Side-chain changes in a minibinder against the sulfur carrier protein ThiS

The starting design was an 87-residue helical minibinder, modelled with its second and third helices against the strands and adjoining loops of the sulfur carrier protein ThiS from Anaerovibrio. All structures and binding outcomes described here were computed, and none was measured.

Target sequence: MEGCAVIINGVQEAAEGKSVAQVLQEKGIDLSNVAVERNGEIVPKRQYDSVILTAEDRLEIVSFVGGG

Starting binder sequence: SSEEAIREILELFKKVGAVDEFLARLFHRVLVNVIRKAGVRGRVSLRAKLEEEAYKILKLILENVDEKQIKELASQAADIVLPVMLQ

Co-folded model of the target and the binder:
């Protein structure tokens, strides 16, 4: 068993091998007003499908209201 | 301080309708981390790097904001964050 897991919004989750898009879909998060930070850098939305999470990744997901 | 900077960044985001404290905190954290990871030194080059990196981040998180306004926000964000980096 790996000693490391992906940390998402401060919580350890079994998300290794999932794309950012898969994580957002599983959490039911609408992509229209979301920002994702991985290891201190913003993940561009066009890369959500291609960025694959690895052990020790730290992911911060912020869902916000833009324009109303 | 960082909290003052975050508050000022939130005011910038209000201009474009992105009123969210967590988004402002995320922006501030990402910008500071990128600059510190790059190892930039010197205030003149630091300010220019801050503006450049702020621009990149803002384009990624504020997709519906036009290019001219993104550039203005990036310049203002650099001025807000610069003092935090110099402490």
């Amino acid at each position: 068993m790996e000693g490391c897991a992906v940390i998402i919004n401060g919580v350890q989750e079994a998300a290794e091998g999932k794309s950012v898009a898969q994580v957002l879909q599983e959490k039911g998060i609408d992509l229209s007003n979301v920002a994702v930070e991985r290891n201190g850098e913003i993940v561009p939305k066009r890369q959500y499908d291609s960025v694959i999470l690895t052990a020790e990744d730290r992911l911060e997901i912020v869902s916000f209201v833009g324009g109303g | 301080s960082s909290e003052e900077a975050i508050r000022e960044i939130l005011e910038l985001f209000k201009k474009v309708g992105a009123v969210d404290e967590f988004l402002a905190r995320l922006f501030h954290r990402v910008l500071v981390n990128v600059i510190r990871k790059a190892g930039v030194r010197g205030r003149v080059s630091l300010r220019a790097k801050l503006e450049e990196e702020a621009y990149k981040i803002l384009k990624l998180i504020l997709e519906n904001v036009d290019e001219k306004q993104i550039k203005e926000l990036a310049s203002q964000a650099a001025d807000i964050v610069l003092p935090v980096m110099l402490q």

Binder D20, in a loop, and L23, in helix 2, lay against target F64. Also in helix 2, F22, L26 and V30 covered a largely hydrophobic surface around target V62 and I42, which L60 and I61 of helix 3 extended to target P44 and A35. Salt bridges joined binder R29, K37 and E63 to target E37, E41 and K45, respectively.

The first mutant, L to K at position 23, was a far poorer predicted binder than the starting design. The helix 2 leucine had rested on target F64, whereas the lysine mutant could not be placed reliably on the target. A charged amine is probably a poor replacement for a hydrocarbon beside this aromatic ring.

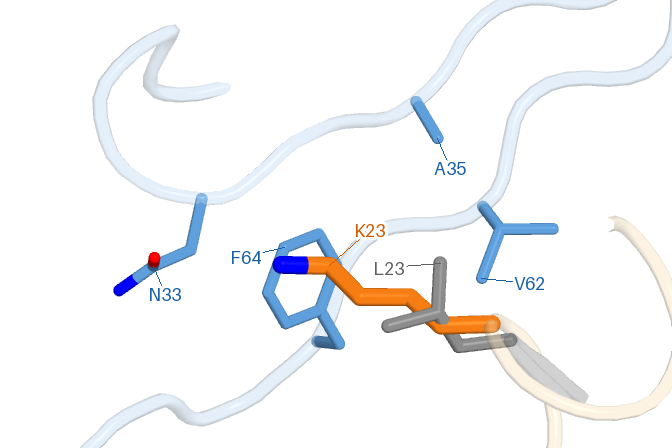
L to K at position 23, overlaid on the earlier pose, with the old side chain in gray, the new one in orange and target N33, A35, V62 and F64 in blue. Each close-up shows one of several predicted models, with close polar atoms joined by dashes; the text counts only contacts that most of the models share.

Changing G to H at position 17 also gave a much poorer predicted binder. This loop glycine had made a main-chain hydrogen bond with the backbone of target G67, and with histidine the binding arrangement became uncertain. Glycine allows backbone angles that other residues disfavor, so the loop may have depended on it for its shape.

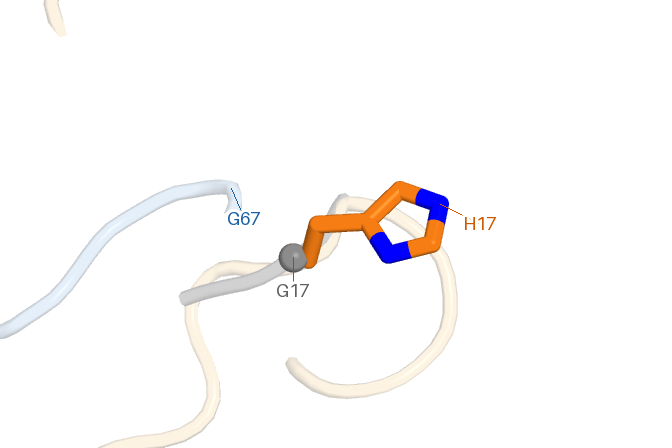
G to H at position 17, overlaid on the earlier pose, beside target G67.

A mutant combining D to Y at position 20 with I to M at position 61 was predicted to bind far more poorly than the start. Binder D20 had contacted target F64, and binder I61 had sat against target A35 and I42. No dependable complex emerged, and the loss could not be assigned to either the larger loop residue or the more flexible helix 3 residue.

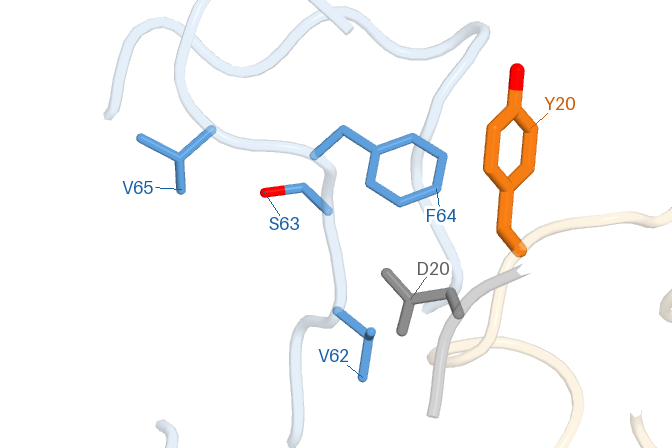
D to Y at position 20, with target V62, S63, F64 and V65.

With R to L at position 29, predicted binding fell far below that of the start. The helix 2 arginine had formed a salt bridge with target E37, which a short, uncharged leucine cannot do. Losing that pairing may explain why the mutant had no well-defined position on the target.

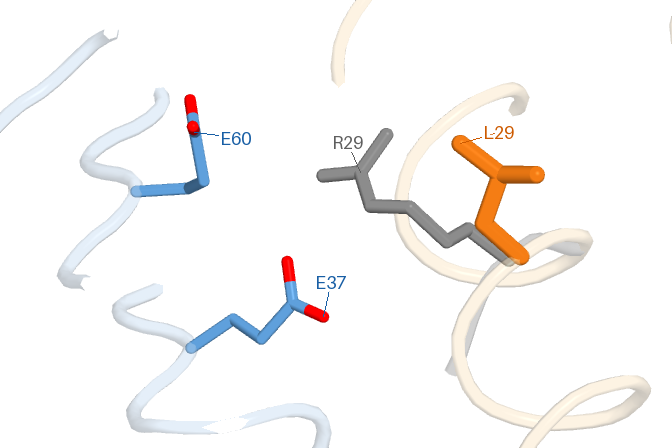
R to L at position 29, overlaid on the earlier pose, with target E37 and E60.

The mutation L to M at position 26 produced a better predicted binder. From helix 2, leucine had touched target I42 and V62. Methionine kept those contacts and also reached target A35, E37 and E60, suggesting that its longer, unbranched side chain spread more fully across the strands. This mutant became the running best.

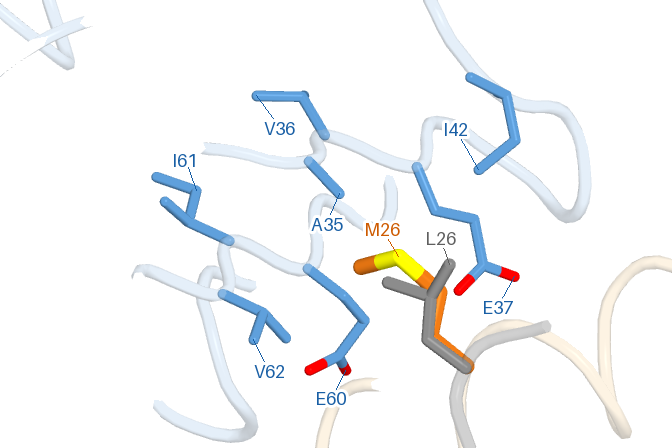
L to M at position 26, with target A35, V36, E37, I42, E60, I61 and V62.

On that background, A to Y at position 18 left predicted binding about the same. The loop alanine had only grazed target V65 and G67, while tyrosine lay against target F64 and G67. The added contact brought no evident benefit, and the mutation was not carried forward.

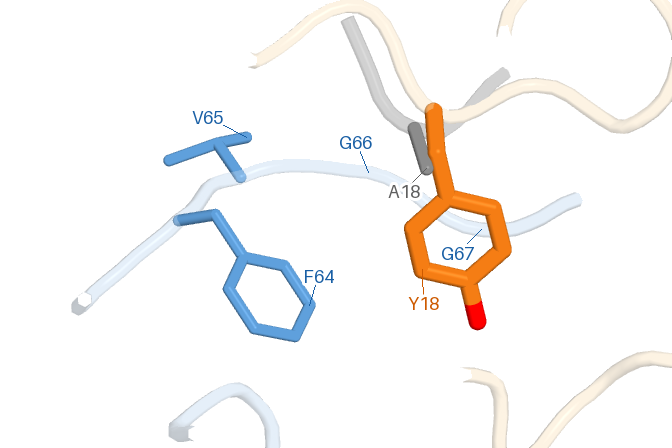
A to Y at position 18, with target F64, V65, G66 and G67.

The mutant carrying R to Y at position 29 was a far poorer predicted binder than the running best. Arginine had both leaned on target E37 and paired with its charge, and the tyrosine mutant gave no trustworthy complex. Like leucine, tyrosine lacks a positive charge, and its bulk and hydroxyl apparently could not compensate.

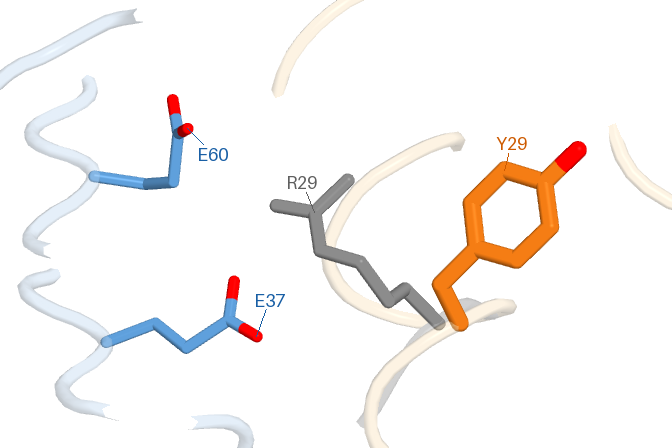
R to Y at position 29, overlaid on the earlier pose, with target E37 and E60.

A much poorer predicted binder resulted from L to M at position 23. In the running best, this leucine contacted target V62 and F64, but with methionine the placement of the binder was unresolved. Since methionine is also hydrophobic, charge alone seems insufficient to explain the earlier lysine result. The site probably favored the branched shape of leucine, which both replacements lack.

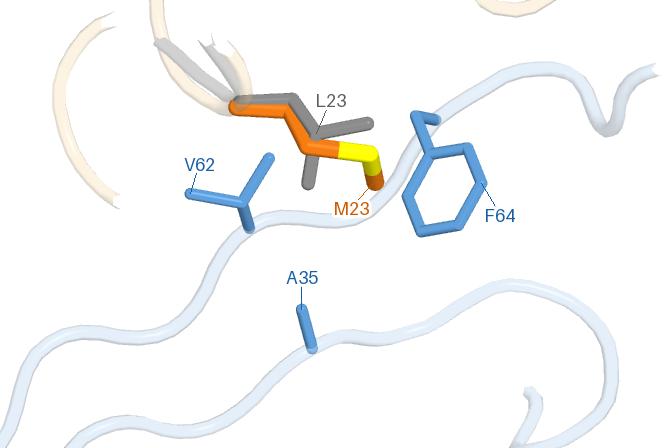
L to M at position 23, overlaid on the earlier pose, with target A35, V62 and F64.

Introducing K to P at position 56 sharply weakened predicted binding. The lysine had made no persistent contact with the target, yet the proline mutant could not be positioned with confidence. Proline lacks the backbone amide hydrogen that a helix uses, so it may have distorted helix 3, which carries binder L60 and I61.

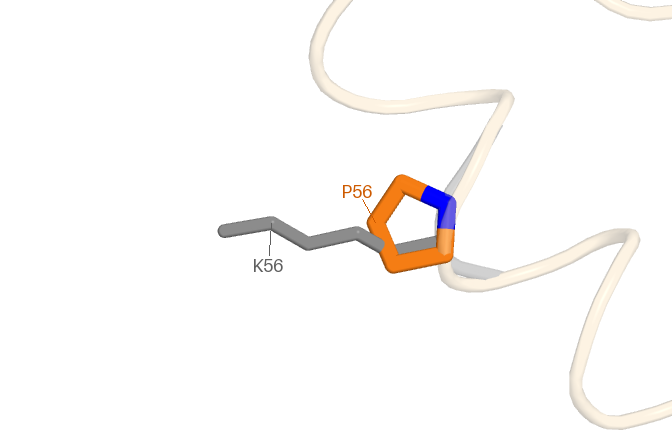
K to P at position 56, with no target residue near enough to be drawn.

Together, A to G at position 54 and L to E at position 60 gave a predicted binder comparable to the running best. Both sites lie in helix 3, and position 54 had no lasting target contact with either residue. Binder E60 kept the contacts of leucine with target I42 and P44 and added a salt bridge to target R46. Any gain from it may have been offset by lost hydrophobicity or by glycine loosening the helix, but the effects were not separated. Neither mutation was retained.

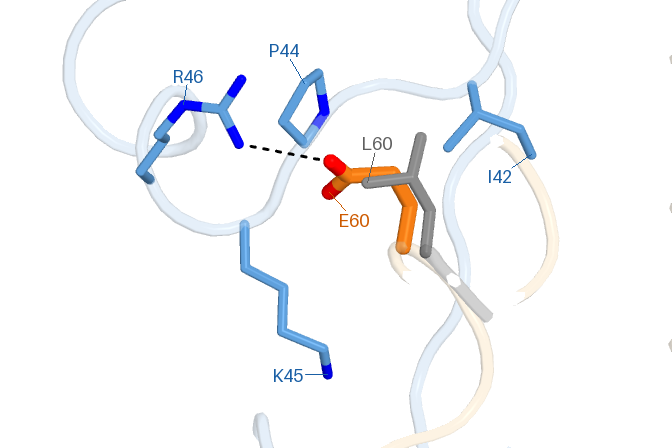
L to E at position 60, with target I42, P44, K45 and R46.

The mutation M to F at position 26 made the design a far poorer predicted binder. Methionine had fitted among target A35, E37, I42, E60 and V62, whereas phenylalanine yielded no reliable arrangement. A rigid ring was probably too wide for a site that accepted leucine and favored methionine.

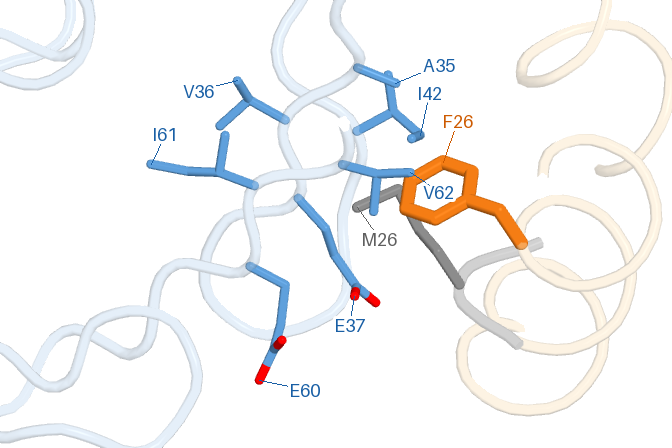
M to F at position 26, with target A35, V36, E37, I42, E60, I61 and V62.

Pairing A to Y at position 18 with R to H at position 29 led to a large drop in predicted binding. Binder A18 had lightly touched target V65 and G67, and R29 had paired with target E37; the new contacts could not be established. Because Y18 alone had been neutral, the likelier cause was histidine, which is shorter than arginine and mostly uncharged at neutral pH.

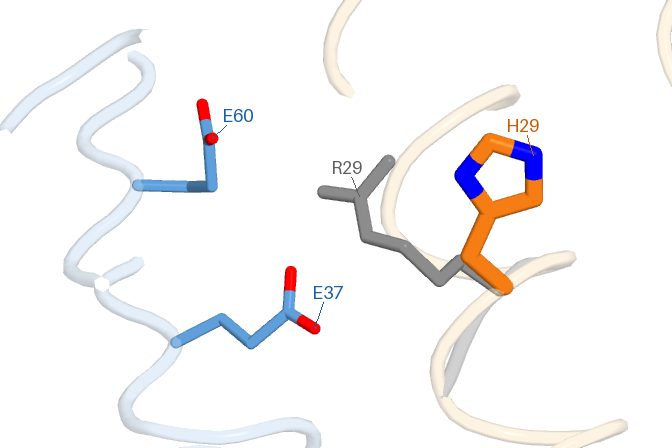
R to H at position 29, overlaid on the earlier pose, with target E37 and E60.

The mutant with N to K at position 64 was a better predicted binder than the running best. In the loop after helix 3, asparagine had only brushed target G68, while lysine settled against target S32. Its greater reach may have helped, although this modest contact is only a partial explanation. The new running best carried M26 and K64.

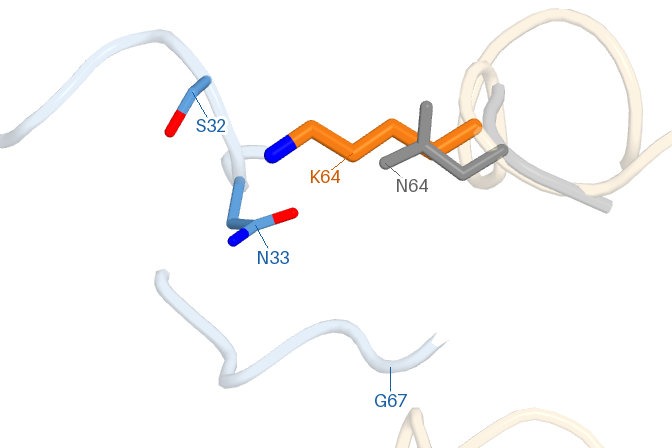
N to K at position 64, with target S32, N33 and G67.

Combining D to W at position 20 with M to Y at position 26 gave a much poorer predicted binder. Binder D20 had lain against target F64 and M26 across the strands around target V62, and the double mutant had no dependable placement. The result was consistent with a ring crowding position 26, as phenylalanine seemed to, but the bulky tryptophan could also have contributed.

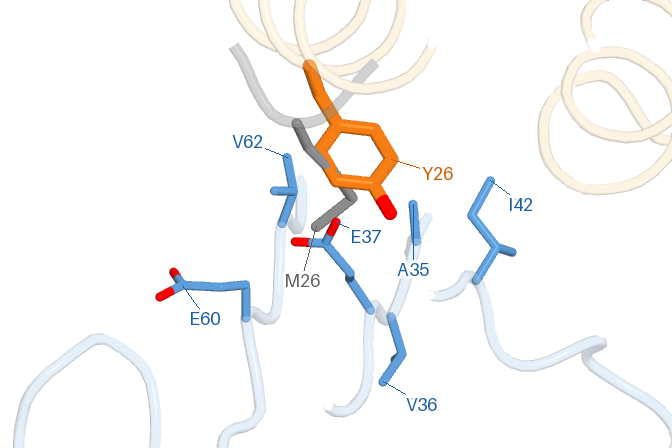
M to Y at position 26, with target A35, V36, E37, I42, E60 and V62.

When V to G at position 19 was made alongside F to N at position 22, the design was a better predicted binder. The loop valine had marginal contact with target V65, and glycine kept no stable contact. In helix 2, asparagine lay against target V62, as phenylalanine had. These contacts did not explain the gain, and neither mutation was tested alone. Both joined the running best.

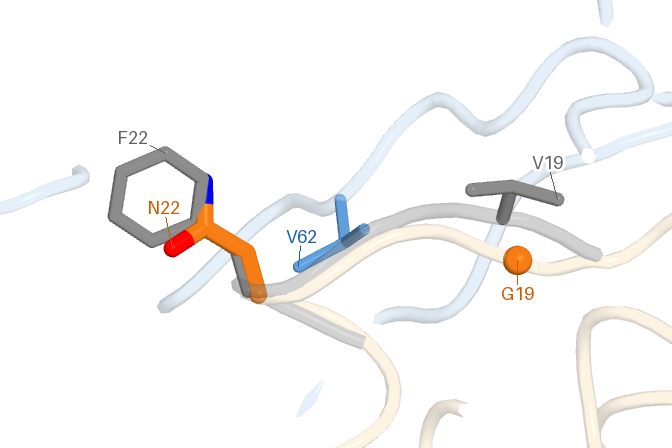
F to N at position 22 and V to G at position 19, with target V62.

Changing L to R at position 60 gave a poorer predicted binder. Arginine preserved the contacts from helix 3 to target I42 and P44 and added a hydrogen bond to the I42 backbone. Its positive charge may have been unfavorable near target K45 and R46, which would fit the tolerance of glutamate here in the earlier double mutant. Leucine was kept.

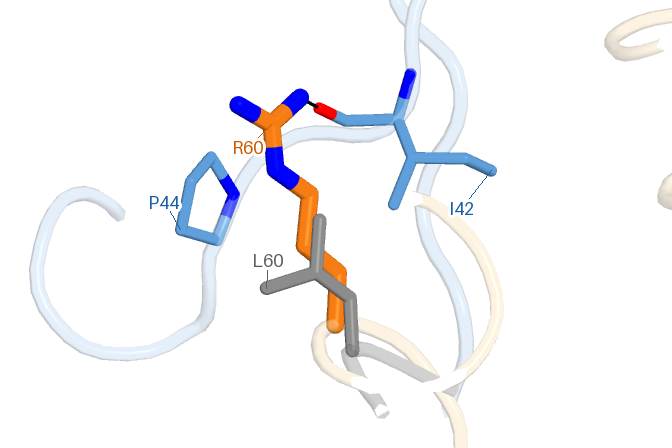
L to R at position 60, with target I42 and P44.

The best design overall carried L to M at position 26, N to K at position 64, V to G at position 19 and F to N at position 22. It was a far better predicted binder than the start, and its interface was modelled with confidence.

Best binder sequence: SSEEAIREILELFKKVGAGDENLARMFHRVLVNVIRKAGVRGRVSLRAKLEEEAYKILKLILEKVDEKQIKELASQAADIVLPVMLQ

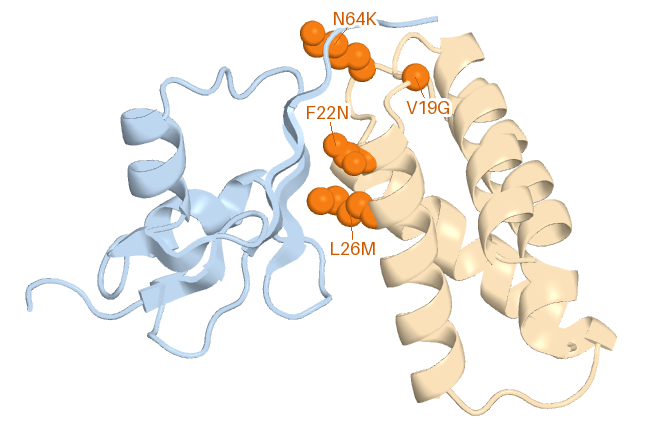
The whole final complex, with the target in pale blue, the binder in pale orange and the side chains that differ from the start as orange spheres.

Taken together, the predictions favored a binder that covers target A35, I42, V62 and F64 with closely fitting aliphatic side chains. Binder position 26 did best with flexible methionine and position 23 with branched leucine, supported by V30, L60 and I61. Arginine at position 29, facing target E37, was strongly preferred to every replacement tried. Salt bridges from binder K37 and E63 to target E41 and K45 persisted, though these positions were not varied. In the best design, binder A18, D20 and L62 also lay against target F64.

At the margins of the binder, the predictions favored glycine at 17, glycine at 19 together with asparagine at 22, and lysine at 64, although that lysine was not among the main contacts of the final complex. They disfavored aromatic rings at 26, lysine or methionine at 23, loss of the positive charge at 29, arginine at 60 and proline within helix 3. Large aromatics at 20 and methionine at 61 were suspect, but appeared only in double mutants. An added contact, hydrogen bond or salt bridge did not by itself guarantee a better predicted binder.